# A nanobody against a Haladaptatus universal stress protein

An aspartate sits on a helix of this universal stress protein from an unclassified Haladaptatus, offering a negative charge beside a largely hydrophobic strand. The binder is a nanobody (VHH). All complex structures here are predictions, and effects on binding are judged from those models rather than measured.

Target sequence: MRILVAIDSSECSFTALSYALDLYEMGGVELDVVHVTDFKTDATEALVAKAREMLADAGIDTEPEVVTNLGLDTPKASVRVGQRIVELATERGADQIVVGRHGETGMLEKIILGSTSETVVKGAEIPVTVIPA

Starting nanobody: QVQLQESGGGLVQAGGSLRLSCAASGTLSNIRAMGWYRQAPGKEREFVATITINGRTYYADSVKGRFTISRDNAKNTVYLQMNSLKPEDTAVYYCAVIKRTGSRPGGFTYYWGQGTQVTVSS

Co-folded model of the target and the binder:
């Protein structure tokens, strides 16, 4: 089983990575860990370093892949990020997507999702797991 | 894993009715809700209706009063009764199952069906 994990600097996205690492340690799982952003910043370097440490602790000798060059036709960055996560999952043959349930306050009277996780859930044809902080 | 099998789609004239069915199978523990989403050509998938394990229902504003979601607990099947159909209801309708992760409070996994086409002609 191949799992795509999308992280950002949020606490919930790292809780999502921890969840995926728990699944990996049970066996039969391959992880693709990505960070999708419009452009790299100093915050990008910090989150990669933190994720690398977590991966190394689980015996995974790689770092998260940073993916840029999102389409700019969509006015909201969280929507662009979510759409790219779904595209990456298809390109990589992922069987499941894992993301943080973080971001903006969830919608009234609905199952509460942040804007990025809502975009992923609504766009994916494969199972999507959303993890809170 | 959860497998979802949708049925009941088709071509119908405006003002008509259809009933969609979705049977869930596989690992069905920790289900929180079942529901329906739809996707029209060139648009993103949008929420239509859900029914929770406790029987509470939620509807998109565009379908309130016209669509009714129900569930047969014994068969793990969810239904969408669609009345007073409009051309704007034309879409692929996707069944959804939402499970709690169990090990992470507040964590959920969304499972999707393959979709069934509904076409409403004027």
């Amino acid at each position: 089983m191949r799992i795509l994990v999308a992280i950002d600097s949020s606490e919930c996205s790292f809780t999502a990575l921890s969840y995926a690492l728990d699944l990996y340690e049970m066996g039969g799982v391959e992880l693709d860990v990505v960070h999708v952003t419009d452009f790299k910043t100093d915050a990008t370097e910090a989150l990669v370093a933190k994720a690398r440490e977590m991966l190394a602790d689980a015996g995974i000798d790689t770092e998260p892949e940073v993916v840029t060059n999102l389409g700019l036709d969509t006015p909201k960055a969280s929507v662009r990020v979510g759409q790219r996560i779904v595209e990456l999952a298809t390109e990589r043959g992922a069987d499941q997507i894992v993301v943080g349930r973080h971001g903006e306050t969830g919608m009234l009277e609905k199952i509460i999702l942040g804007s990025t996780s809502e975009t992923v859930v609504k766009g994916a044809e494969i199972p999507v797991t959303v993890i809170p902080a | 894993q959860v497998q979802l099998q949708e049925s009941g789609g088709g071509l119908v004239q405006a003002g008509g009715s259809l009933r969609l069915s979705c049977a869930a199978s596989g690992t069905l523990s920790n289900i929180r809700a079942m529901g329906w989403y739809r996707q029209a050509p060139g648009k993103e998938r949008e929420f239509v209706a859900t029914i929770t394990i406790n029987g509470r229902t939620y509807y998109a504003d565009s379908v309130k009063g016209r669509f009714t979601i129900s569930r047969d607990n014994a068969k793990n099947t969810v239904y969408l009764q669609m009345n007073s159909l409009k051309p704007e209801d034309t879409a692929v309708y996707y069944c959804a199952v939402i499970k709690r992760t169990g090990s992470r409070p507040g964590g959920f996994t969304y499972y999707w069906g393959q979709g069934t086409q509904v076409t409403v002609s004027s």

Numbering is sequential along each chain, without an antibody scheme. The aspartate is target D22, which forms a salt bridge with R104 in the nanobody's CDR3 loop. Further along CDR3, F108 and Y110 make backbone hydrogen bonds with target V130 and V128, running beside that strand. Framework residues E44, R45 and W112 meet target K122, A124 and V121, respectively.

Each mutant is compared with its parent, the best design up to that point.

## R104D/G106Y

These two CDR3 substitutions are predicted to diminish binding sharply. In the parent, R104 pairs with target D22, hydrogen-bonds to S18 and lies against Y19 and I131, while the G106 backbone bonds to target R101. The mutant has no reliable docked arrangement. Aspartate may repel D22, and tyrosine may crowd a turn suited to glycine.

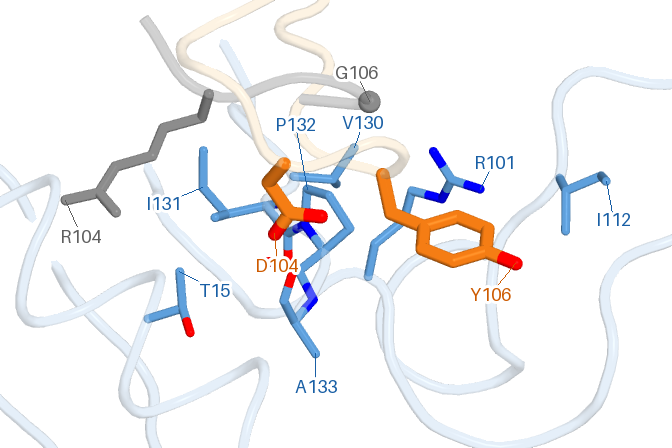
R104D/G106Y on the parent's pose near target T15, R101 and I131, with old side chains gray, new ones orange and target residues blue. Here and below, any dashes link polar atoms that lie close in one sampled model; the text follows the consensus of the predictions, so the two can differ.

## T109V/Y110A

With T109V/Y110A, predicted binding falls steeply, and the model cannot place the nanobody with confidence. Valine lacks the hydroxyl of T109, which hydrogen-bonds to target T129. Alanine removes the ring that covers target L113 and V121. Either loss could loosen the strand pairing.

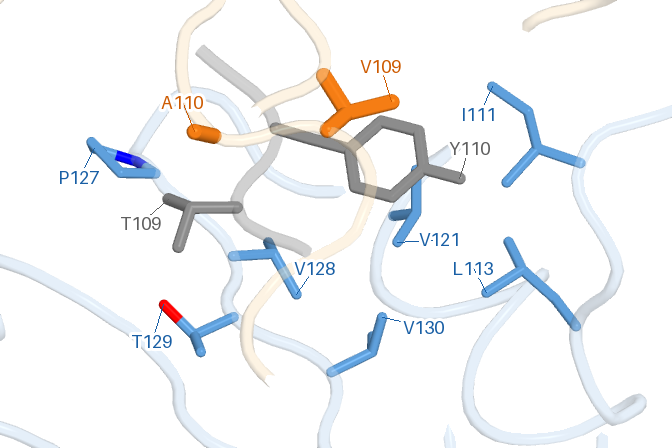
T109V/Y110A overlaid on the parent's pose, with target L113, V121 and T129.

## R104L/T109H

R104L/T109H is also predicted to diminish binding greatly. Leucine cannot replace the salt bridge to target D22, and histidine may be too bulky for threonine's place against target T129. These remain inferences, since no dependable complex emerges.

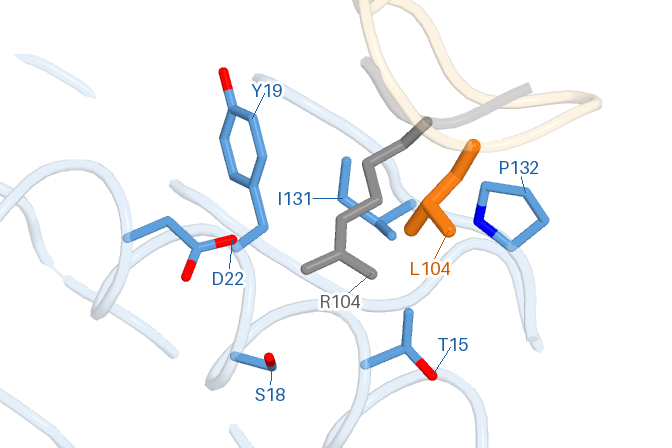
R104L on the parent's pose beside target S18, Y19 and D22.

## R104K/F108K

Lysines at both positions bring a large predicted loss of binding. The docking is uncertain, even though position 104 stays positive. The parent's F108 rests on target R101, I111 and V130, where lysine would put a charge among hydrophobic groups and near another positive side chain.

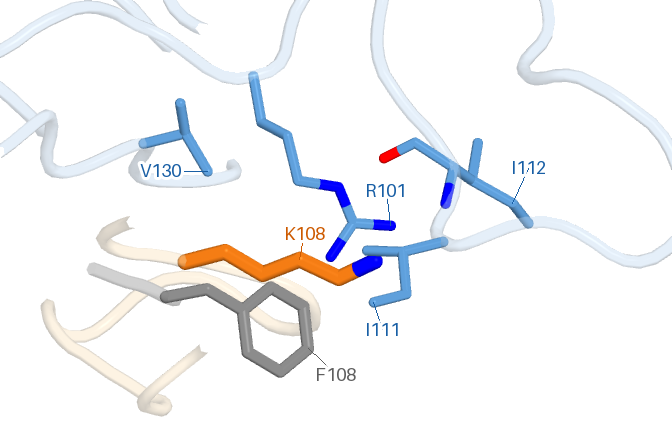
F108K modelled onto the parent's pose among target R101, I111 and V130.

## P105Y/F108Y

P105Y/F108Y is predicted to boost binding greatly, and the mutant becomes the parent. Where P105 only grazes target P132, Y105 lies against T15, S18 and Y19 on the target helix. Y108 keeps the backbone bond to target V130, but its ring now meets target L108.

Nearby, nanobody S103 gains contact with target Y19, while R104 gives up S18, Y19 and I131 and retains its salt bridge. Covering the helix with a broad ring is a plausible source of the gain, although neither substitution is tested alone.

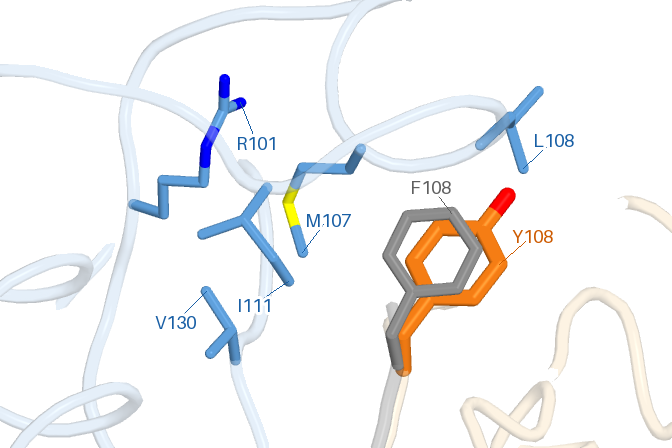
F108Y with target R101, L108, I111 and V130.

## Y58F/Y110N

Predicted binding drops heavily with Y58F/Y110N, which yields no trustworthy pose. In this parent, Y58 of CDR2 hydrogen-bonds to target E109, and Y110 sits among target M107, I111, V121 and V130. Phenylalanine cannot make the first interaction, and small, polar asparagine seems ill suited to the hydrophobic patch.

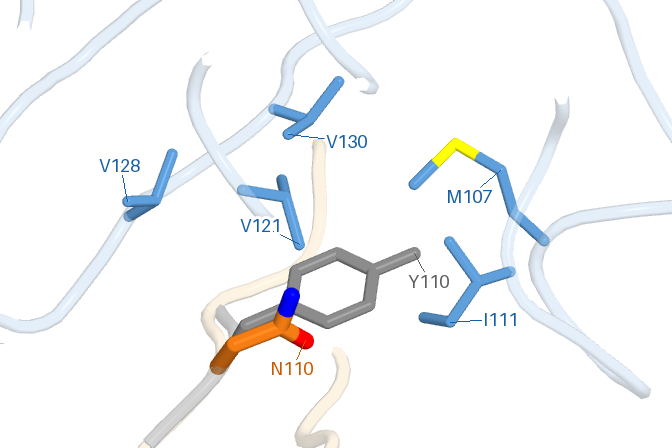
Y110N placed on the parent's pose near target M107, I111 and V121.

## T101S/Y108F

This CDR3 pair is predicted to diminish binding. T101 rests against target Y19, whereas serine, a methyl group smaller, only brushes Y19, T129 and I131. F108 keeps the backbone bond but trades target L108 for I111. The loss may reflect looser packing, the missing tyrosine hydroxyl, or both.

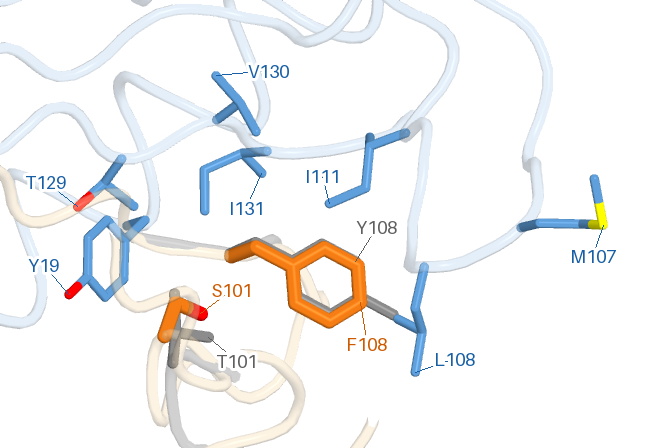
T101S/Y108F with target Y19, L108, I111 and V130.

## Y58M/Y110R

A large decline in predicted binding follows Y58M/Y110R, and the nanobody finds no convincing position. Methionine forfeits the hydrogen bond to target E109. Arginine brings a charge to the patch around target I111 and V121, where shedding its surrounding water would probably be costly.

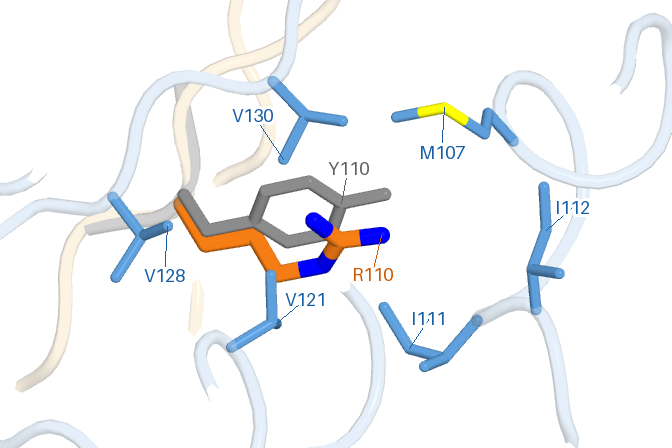
Y110R superimposed on the parent's pose, with target M107, I111 and V121.

## R104Y/Y110M

R104Y/Y110M is predicted to diminish binding severely. Y104 loses the salt bridge to target D22 and makes no lasting contact in its place. M110 retains target I111, V121 and the backbone bond to V128, but leaves M107 and V130. Nanobody Y108 picks up target I111, which apparently does not compensate.

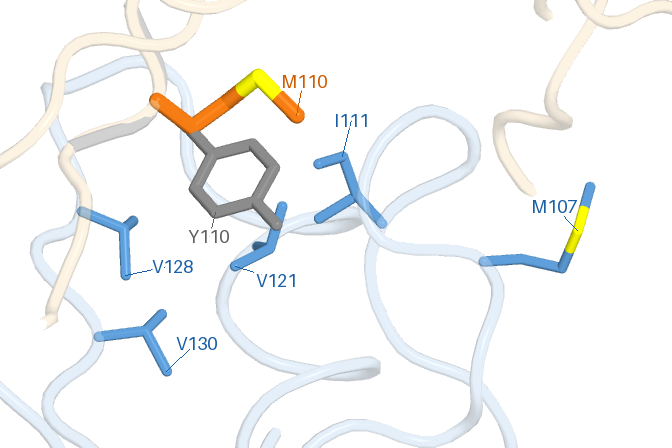
Y110M beside target M107, I111, V121 and V130.

## R104G/Y110F

Binding is predicted to diminish with R104G/Y110F. Glycine abandons the salt bridge, although neighboring Y105 now touches and hydrogen-bonds to target D22. F110 keeps its backbone bond but packs only against target V121, and nanobody Y58 gains target M107. A neutral hydrogen bond may be an incomplete replacement for the charge pair.

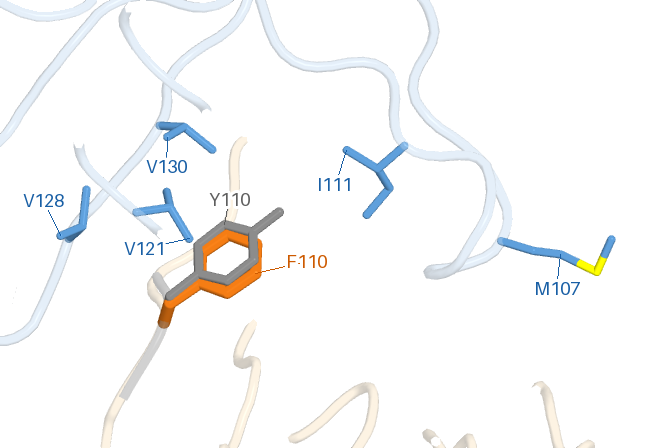
Y110F, from the R104G/Y110F mutant, near target I111, V121 and V128.

## T52D/Y110F

T52D/Y110F is predicted to boost binding, and both substitutions carry forward into the new parent. Position 52, in CDR2, makes no consistent target contact as either residue. F110 holds target I111, V121 and the backbone bond to V128, without tyrosine's contacts to M107 and V130.

The contacts do not explain the gain. However, Y110F also appears in the previous mutant, which suggests that losing R104 contributed to that decline.

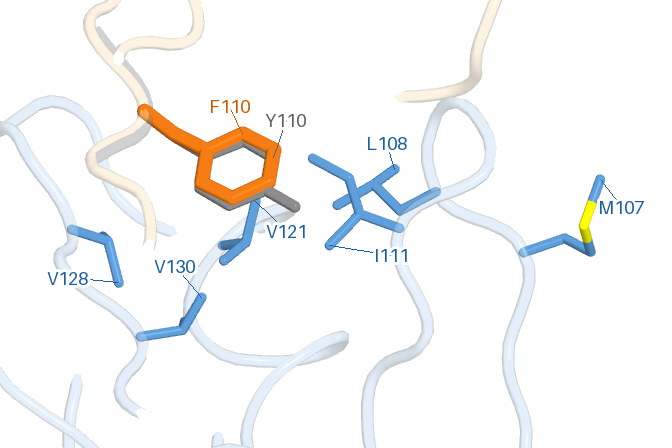
Y110F, from the T52D/Y110F mutant, with target I111, V121 and V128.

## Y108F/T109D

The prediction for Y108F/T109D is much weaker binding, with no well-defined complex. Phenylalanine can make the backbone bond to target V130, as earlier designs show, so suspicion falls on aspartate. It replaces threonine's close fit against target T129 with a charged residue that generally disfavors strands, but its effect is not isolated.

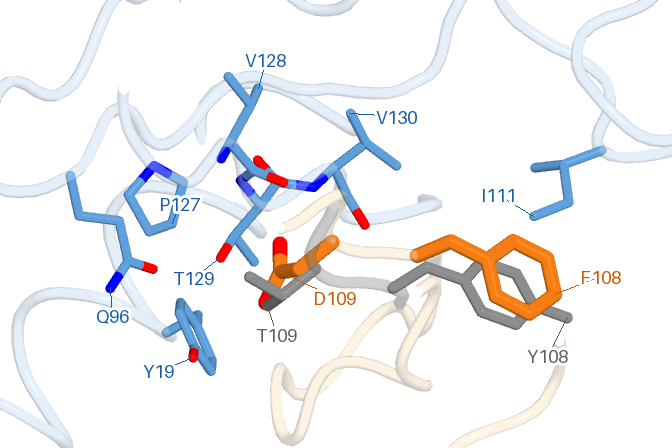
Y108F/T109D on the parent's pose along target V128, T129 and V130.

## Y108F/F110P

This pair is predicted to diminish binding drastically, leaving the pose unresolved. Y108 and F110 both join the target strand through their backbones. Proline lacks an amide hydrogen and restricts the chain, so it probably disrupts pairing with target V128, besides removing the ring from I111 and V121.

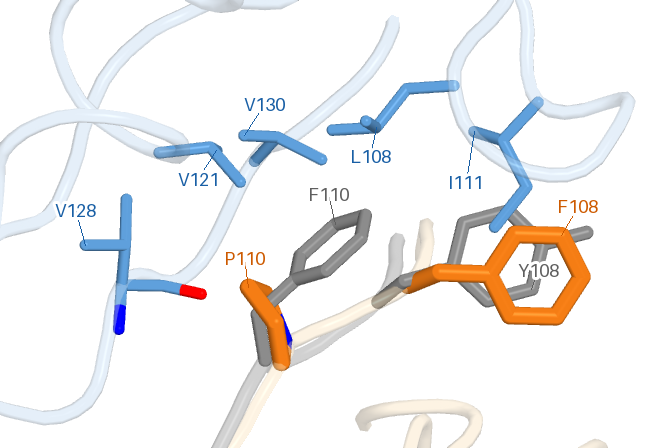
Y108F/F110P overlaid on the parent's pose by target V121, V128 and V130.

## S103D/Y108R

S103D/Y108R causes a major fall in predicted binding. The nanobody docks differently, with D103 losing serine's contact with target Y19. R108 leaves target V130 for the helix, where it hydrogen-bonds to S18, pairs with D22 and touches L21 and E25. A new salt bridge does not seem to repay the loss of the original arrangement.

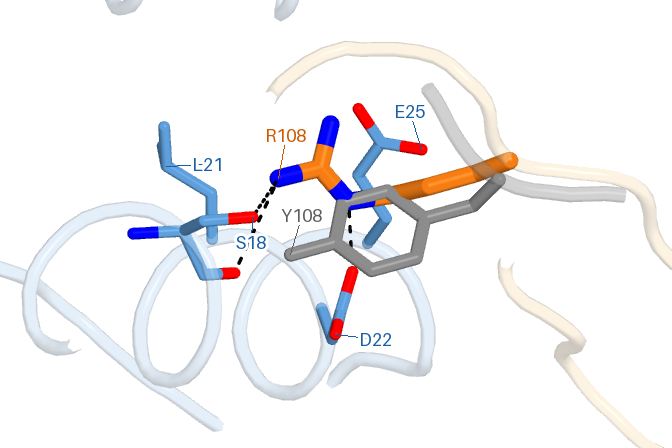
Y108R with the parent laid onto the new pose, beside target S18, L21, D22 and E25.

## G107W/Y108F

With G107W/Y108F, binding is expected to diminish greatly, and no credible placement is found. The parent's G107 lightly touches target V130, I131 and P132, just before the backbone bond made by Y108. Tryptophan may not fit there, or the loop may need glycine's flexibility, though Y108F could also contribute.

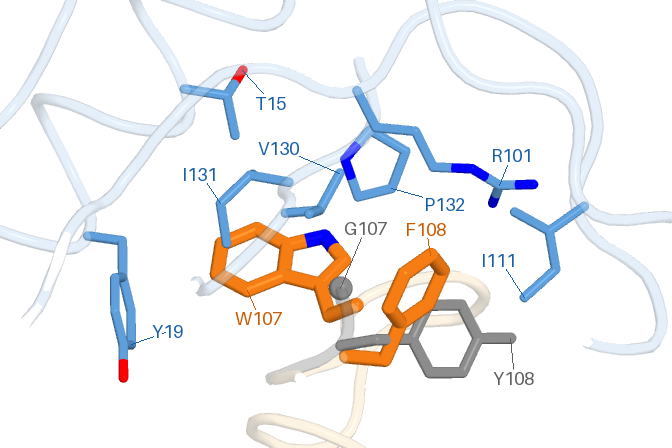
Y108F/G107W near target V130, I131 and P132.

## R104P/T109D

R104P/T109D is predicted to diminish binding by a wide margin, again without a reliable complex. Proline removes the charge facing target D22 and stiffens the loop, while aspartate alters the partner of target T129. Disturbing the helix and strand contacts together probably leaves CDR3 poorly anchored.

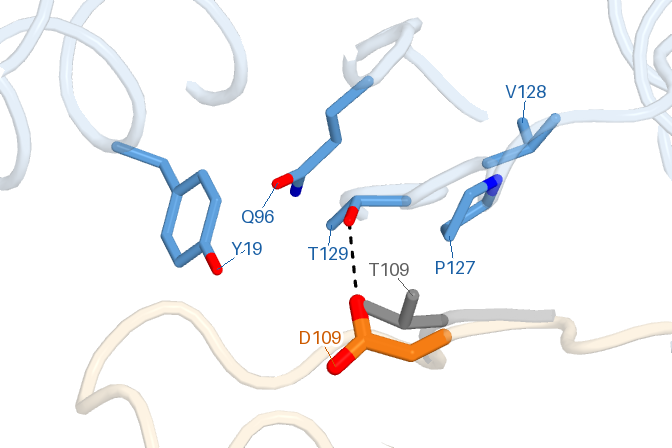
T109D beside target P127, V128 and T129.

## T50S/F110M

Predicted binding diminishes with T50S/F110M. In CDR2, T50 skims target E109, whereas S50 packs against target L108. M110 keeps target V121 and the backbone bond but exchanges I111 for L108. Nanobody A33 also gains target L108, and I98 moves from target I111 to M107 and L108. Flexible methionine may support this patch less well than a ring, although T50S could share responsibility.

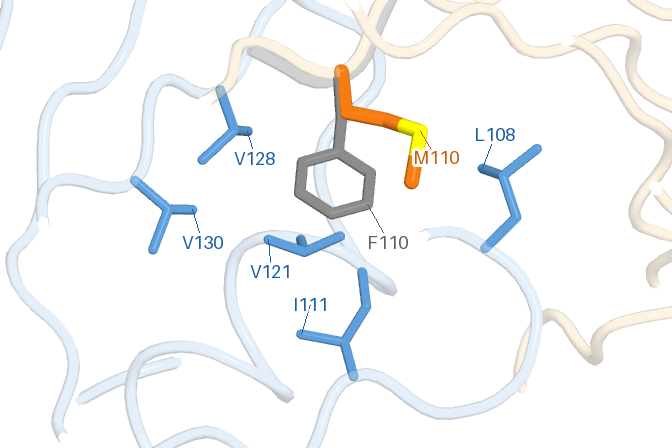
F110M with target L108, I111, V121 and V128.

## The resulting design

The best design carries T52D/P105Y/F108Y/Y110F. It is predicted to bind much more strongly than the starting nanobody, with moderate confidence in the modelled interface.

Final nanobody: QVQLQESGGGLVQAGGSLRLSCAASGTLSNIRAMGWYRQAPGKEREFVATIDINGRTYYADSVKGRFTISRDNAKNTVYLQMNSLKPEDTAVYYCAVIKRTGSRYGGYTFYWGQGTQVTVSS

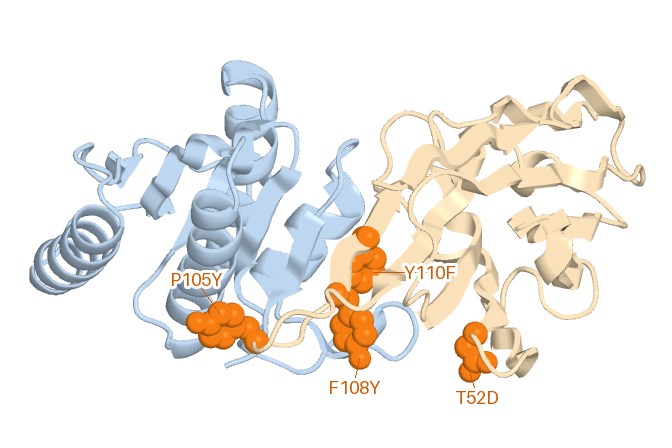
The final complex, with the target pale blue, the nanobody pale orange and the substituted side chains as orange spheres.

## What this target wants

The predictions favor a CDR3 that pairs with the target strand while covering the adjacent helix. Because substitutions come in pairs, preferences at single positions remain inferences.

Along the strand, the favored residues are tyrosine at nanobody position 108, backbone-bonded to target V130, threonine at 109 against target T129, and an aromatic residue at 110. The best design uses phenylalanine there, over target I111 and V121.

At the helix, the models favor R104 opposite target D22 and Y105 across target T15, S18 and Y19, supported by nanobody T101 and S103. Framework E44, R45 and W112 keep their contacts with target K122, A124 and V121, but their importance is untested.

The predictions argue against replacing R104 or T109, putting charges at 108, using small, charged or proline residues at 110, and adding bulk at the loop's glycines, 106 and 107.